# Helical contacts with a plasmid stabilization protein

The target is a plasmid stabilization protein from Verrucomicrobiota.

Target sequence: MKSQPVEYLERIEDDLLQAFDFYDSWLADGAEKFTEKFDDAIRWIEWNPELYPKKYRFYRRVILQRSYYAVYYVIEERVTTVVAVLDMRQEPKRIRQMLEARRKLLRAKRNQKWRR

Starting binder sequence: SGEKARQINEAVEQMKEVPSRYMENGELSEEDRAFLQELAALDDNPAQKAIGQIADLALQYFEVAEEDPGEVSMEELARLLSAPAEEAIAQ

In silico complex, binder last:
Amino acid sequence: MKSQPVEYLERIEDDLLQAFDFYDSWLADGAEKFTEKFDDAIRWIEWNPELYPKKYRFYRRVILQRSYYAVYYVIEERVTTVVAVLDMRQEPKRIRQMLEARRKLLRAKRNQKWRR
Amino acid sequence: SGEKARQINEAVEQMKEVPSRYMENGELSEEDRAFLQELAALDDNPAQKAIGQIADLALQYFEVAEEDPGEVSMEELARLLSAPAEEAIAQ
């Protein structure tokens, strides 16, 4: 199935706050401009989760239009889950370690569904 | 809407030449990179916004291809550019 709803890990709230702080320090209305780019990317991911390329293993990456930030996501059976929103200038090894840590959180969340 | 479709289709046809040149030359030329970057900056109206998003998509694929040659099919990229163009026109 091509189109799927998009979900977010709880950690994404923190990722977005960091991105907002960066963009507000850089541009007038920076957080608003970032949010527009983020929302546009999410609409495309929802429309076709396979649109953007895999960057590392099964993690797909969309670089926000001419930005330092990227959205990392995984395609699951019925949903597409955003696992990180990160500044790409970080060392690639640190990004990969973050993605693996976020994947552990996602797996733990899925294992708890019958208890909720 | 006819003018929107025409602008998007013309731009996409030009963008599809870039994967072909990449295959011939083994690299993304400065000229083709600048061309995609100029298109990616477009945002003045719905047609330009769509063109910009599609050009940006192409740039992201070339970044992966440059880092990990052989992981990206340029033939598939050329075909891929049409699908979001058709979606943007339908909107």

None of these binders has been made or tested; all structures and binding effects are predictions.

## The end of helix 3

Given E63D and E67S, predicted binding to the target drops below that of the starting design, which serves as the parent until a design improves on it. Both positions lie on the binder's helix 3. The shorter D63 keeps the salt bridge to target R61. S67 trades a salt bridge with target K55 for a hydrogen bond, while binder D68 picks up the charge pairing. Farther away, binder G52 loses its backbone hydrogen bond to target Q65, and binder L80 and P84 leave target L51, suggesting a less favorable overall fit.

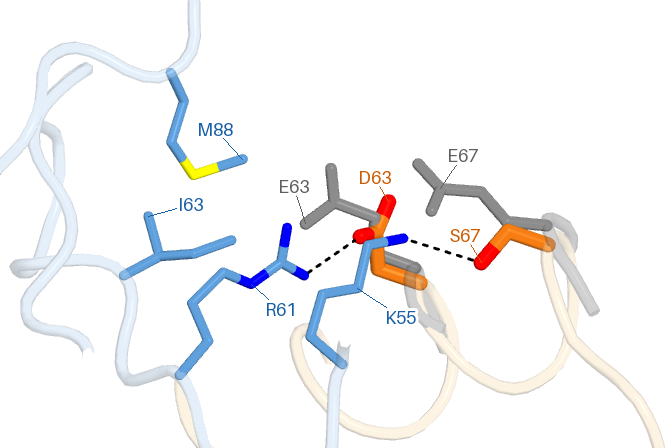
E63D and E67S beside target K55, R61 and I63, with old side chains gray, new ones orange and target residues blue. Dashes in these pictures mark polar contacts in a single prediction; the text counts only contacts that most of the models share.

## Helices 3 and 4 along the target's face

Carrying K49A, L57M and Q60K, the binder is probably a far weaker binder than the parent. No reliable bound arrangement emerges, so only the parent's helix 3 contacts can guide interpretation. There, K49 pairs with target E36 and D40, and L57 rests on target L51 and Y52. Binder Q60 lies against target Y52, V62 and I63 and hydrogen-bonds to the I63 backbone. Removing one charge and adding another near target R61 could both be costly.

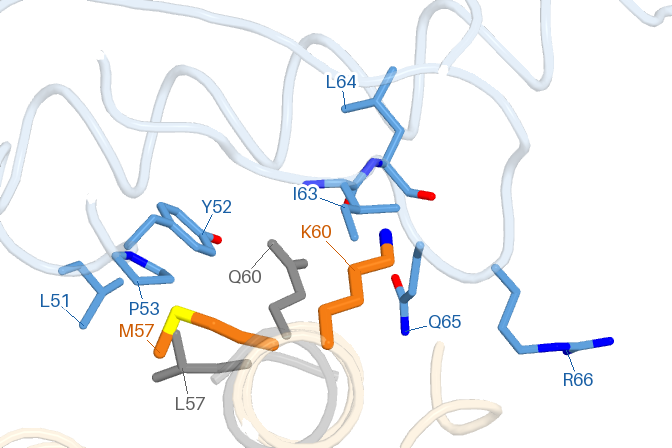
Q60K and L57M, laid onto the parent's pose, near target L51, Y52, I63 and Q65.

The D56E and A83G variant is predicted to reduce affinity sharply, and its position on the target is uncertain. In the parent, D56 on helix 3 sits against target Q65, while A83 on helix 4 only grazes target W47. The longer glutamate may fit poorly, or the flexible glycine may loosen its helix.

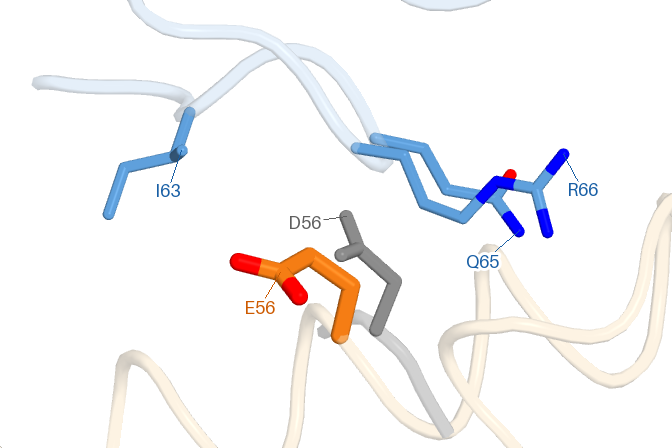
D56E beside target I63, Q65 and R66.

Three replacements are made to the binder: Q53L, L80I and E87Q. The predicted outcome for binding is little change, and the parent stays. On helix 3, L53 still lies against target W44 but cannot form glutamine's hydrogen bonds to that residue and target D40. Binder K49 also loses its bridge to D40. On helix 4, I80 keeps the contact with target L51, and Q87 preserves both the packing on target W44 and W47 and the hydrogen bond to W47. A negative charge at position 87 thus appears dispensable.

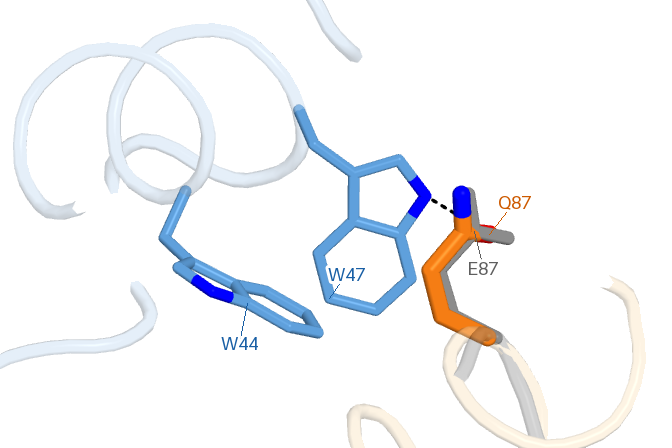
E87Q beside target W44 and W47.

If the binder is edited by Q60M and E87S, it is expected to bind much less strongly. The model finds no convincing placement. Methionine is similar to glutamine in size but lacks the amide for bonding to the backbone of target I63. Serine is probably too short to cover target W44 and W47 as E87 does. Either loss could matter.

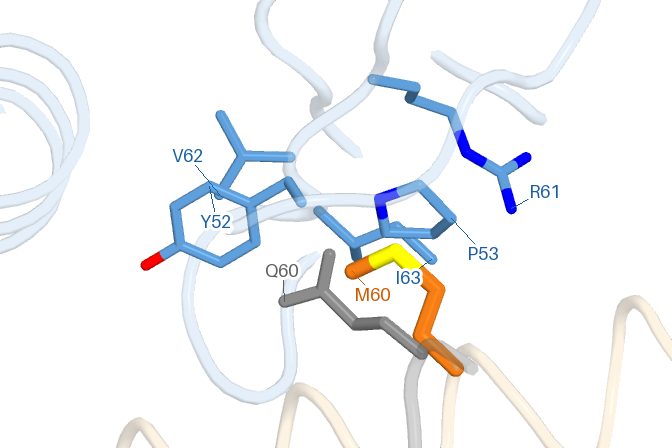
Q60M, laid onto the parent's pose, among target Y52, P53, R61, V62 and I63.

Set against the parent, the A41P, G52V and L57V variant is computed to be inferior in binding. V57 still meets target L51 and Y52, but P41 on helix 2 loses alanine's slight contact with target R66. Target Q65 loses its backbone hydrogen bonds from binder positions 40 and 52, along with its contact with binder D56. Proline or the added bulk at 52 may disrupt this close approach. Binder Q53 and Q60 gain contacts, and E67 replaces E63 as the partner of target R61, apparently without making up the loss.

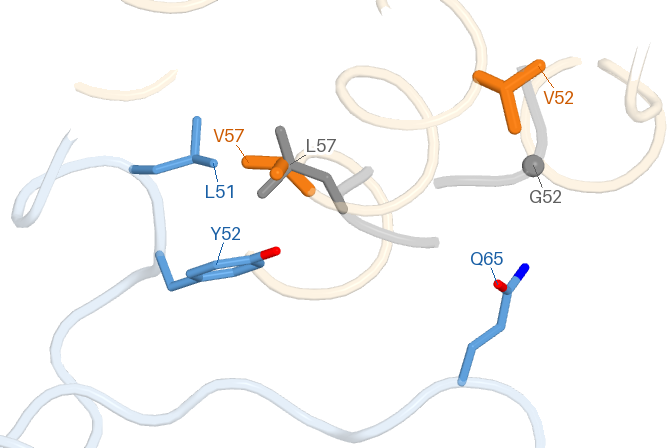
L57V and G52V near target L51, Y52 and Q65.

Predicted binding, given E63S and V64A, drops steeply, leaving no dependable model of the complex. In the parent, E63 pairs with target R61 and V64 covers target P53. Serine removes the charge and alanine shrinks the nonpolar surface, so two adjacent supports on helix 3 are probably weakened together.

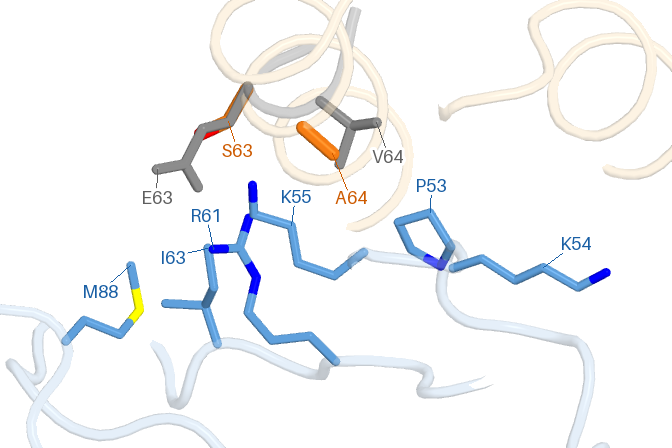
V64A and E63S near target P53, K55 and R61.

With Q60M and E87R, the binder is probably much weaker than the parent, and again cannot be placed with confidence. Arginine is long enough in principle to reach target W44 and W47, but it reverses the charge of E87. The recurrence of Q60M makes the lost hydrogen bond to the target's I63 backbone a likely cause, though this replacement is never tried alone.

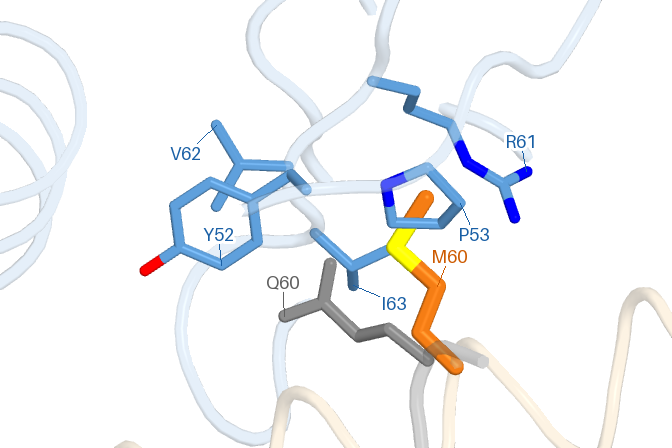
Q60M, laid onto the parent's pose, beside target Y52, V62 and I63.

The A83D and E87L variant is roughly neutral for predicted affinity, so the parent is kept. D83 makes no persistent contact. L87 stays against target W47 but gives up the hydrogen bond and the contact with target W44, which binder P84 also leaves. Binder G52 loses its bond to target Q65. In exchange, binder A90 reaches W47, binder D68 pairs with target K55, and binder E67 takes over target R61 from E63. These shifts may balance out, and the hydrogen bond at position 87 appears optional.

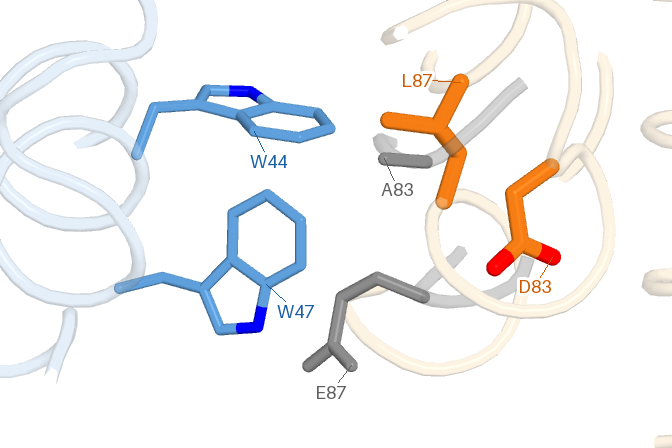
E87L and A83D beside target W44 and W47.

## The basic rim and the central loop

The binder receives A41E and E67D. The predicted outcome is an improvement in binding, and this design becomes the parent. Where alanine on helix 2 hardly reaches target R66, E41 lies along its side chain and forms a salt bridge. On helix 3, D67 maintains the existing bridge to target K55. The new pairing with R66 is the likelier source of the gain, although the two replacements are not separated.

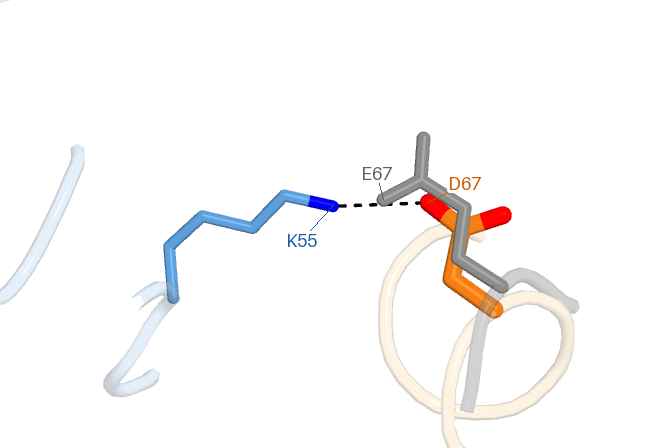
E67D beside target K55.

If this parent is edited by Y61L and L80V, it is expected to bind far less strongly. No trustworthy complex results. Binder Y61 ordinarily spreads over the target loop residues L51, Y52 and P53 and hydrogen-bonds to the L51 backbone, while binder L80 meets L51 from helix 4. Leucine has neither tyrosine's ring nor its hydroxyl, and valine shortens the reach at 80, so the pair plausibly leaves this loop poorly held.

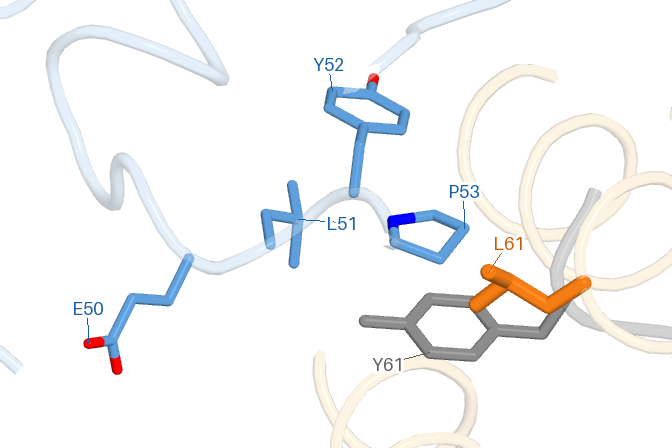
Y61L, laid onto the parent's pose, beside target E50, L51, Y52 and P53.

The Q60L, E63I and V64Q variant, compared with the parent, is far inferior in modelled binding and has no well-defined binding mode. The replacements invert the polarity of this part of helix 3. Nonpolar groups take the place of those bonding to the target's I63 backbone and R61, while a polar amide replaces the valine on target P53. Any of these mismatches could contribute.

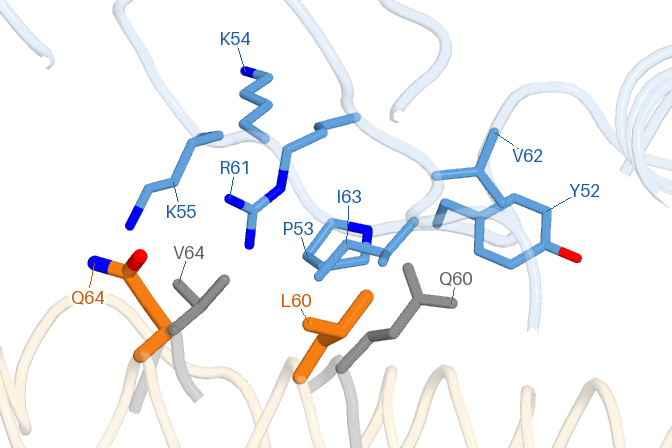
Q60L and V64Q, laid onto the parent's pose, near target Y52, P53, V62 and I63.

## The loop after helix 2 and the tryptophan patch

Given P19I, E24D and D43E, predicted binding rises, and all three pass into the new parent. Positions 19 and 24 on helix 1 have no lasting contact with the target before or after. In the loop following helix 2, binder D43 pairs with target R66, whereas the longer E43 bridges both R66 and target K37. That extra reach is a plausible explanation, though replacing a helical proline might also steady the binder's fold.

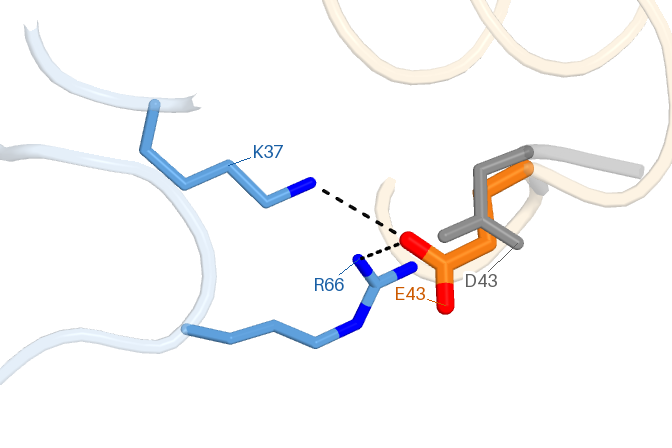
D43E beside target K37 and R66.

Carrying Q53H and Q60L, the binder is probably far weaker than the parent, with no credible docked structure. Binder Q53 normally hydrogen-bonds to target D40 and W44, and histidine may not reproduce that geometry. Since an earlier design tolerates leucine at 53, suspicion falls more on position 60, where leucine cannot bond to the target's I63 backbone.

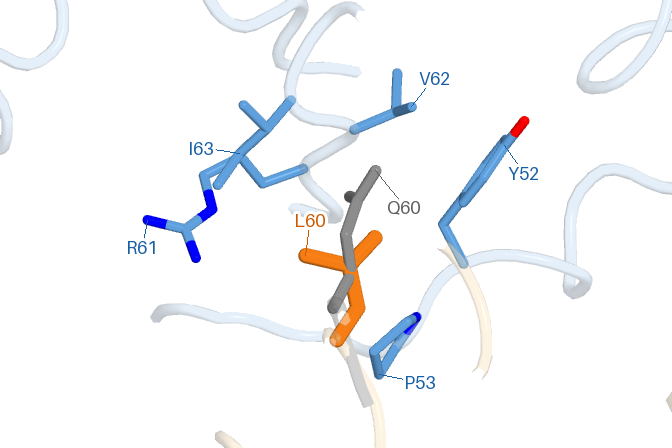
Q60L among target Y52, P53, R61, V62 and I63.

The L42K, Q53R and Y61F variant is predicted to lower affinity greatly. Loop position 42 stays clear of the target. R53 lies against target W44 and forms a salt bridge with target D40, which binder K49 relinquishes, but it also brings a positive charge close to target R43. F61 retains only the contact with target P53, losing L51, Y52 and the hydrogen bond to the L51 backbone. Both charge repulsion and the missing hydroxyl may be responsible.

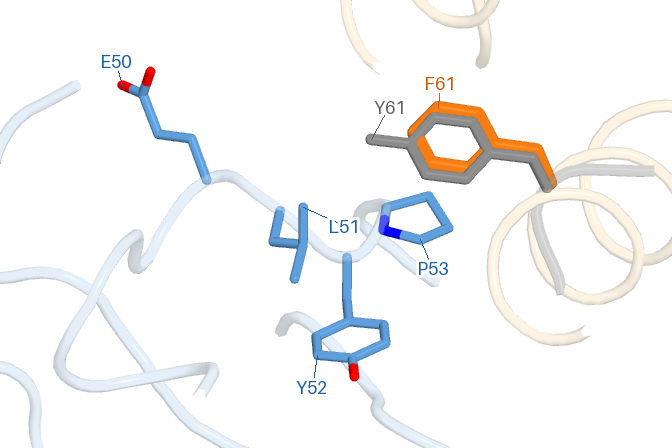
Y61F beside target E50, L51, Y52 and P53.

Two replacements are made to the binder: A50I and P84M. The computed outcome for binding is an improvement, and both are kept. Position 50 on helix 3 makes no sustained contact as either residue. On helix 4, the parent's P84 touches target W44 and W47, and the longer, flexible M84 extends this to target L51. Methionine probably fills the nonpolar patch more fully and also suits a helix better than proline. The gain comes despite binder K49 losing its salt bridge to target D40.

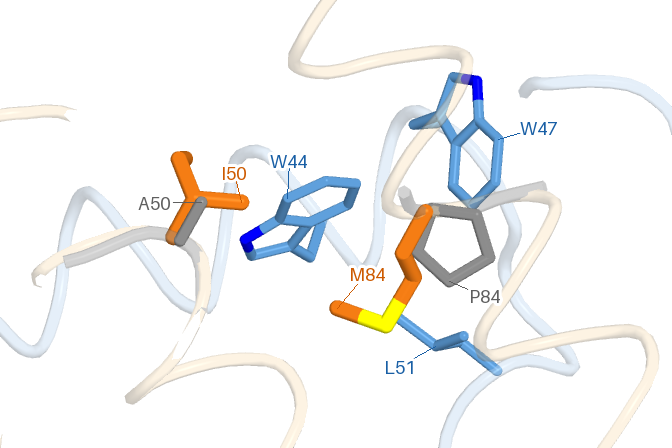
P84M and A50I near target W44, W47 and L51.

## The assembled interface

The best design carries P19I, E24D, A41E, D43E, A50I, E67D and P84M. It is predicted to bind far better than the starting design, and its interface is modelled with confidence.

Final binder sequence: SGEKARQINEAVEQMKEVISRYMDNGELSEEDRAFLQELAELEDNPAQKIIGQIADLALQYFEVAEDDPGEVSMEELARLLSAMAEEAIAQ

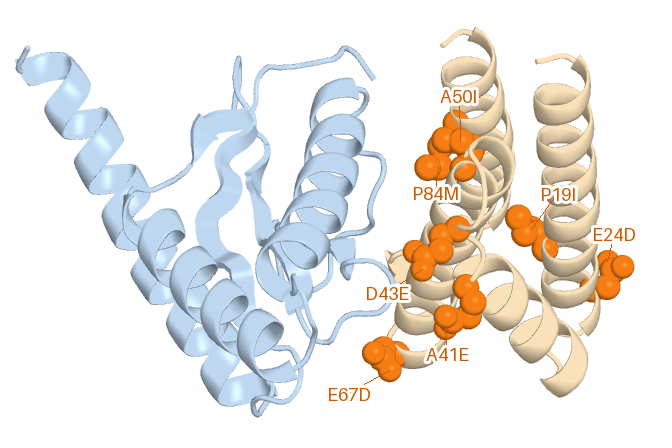
The final complex, with the target pale blue, the binder pale orange and side chains that differ from the start shown as orange spheres.

## What the predictions favor

At the center, the predictions favor binder Q60 and Y61, which combine packing with hydrogen bonds to the target backbone at I63 and L51. Every design that replaces either is predicted to bind far worse, though always with other replacements present. Around them, nonpolar binder L57, V64 and L80 cover the target's L51, Y52 and P53 loop, and designs that shrink these side chains fare poorly.

The patch formed by target W44, W47 and L51 appears to suit a long nonpolar residue such as methionine at binder position 84. Position 87 accommodates glutamate, glutamine or leucine. Position 53 accommodates glutamine or leucine, whereas arginine there risks repulsion from target R43.

At the rim, the predictions favor acidic binder residues: glutamates at 41 and 43 for target R66 and K37, glutamate at 63 for target R61, and aspartate at 67 for target K55. They also suggest keeping binder G52 and D56 near target Q65 and avoiding proline at 41, so that the backbone of binder A40 can keep its hydrogen bond to Q65.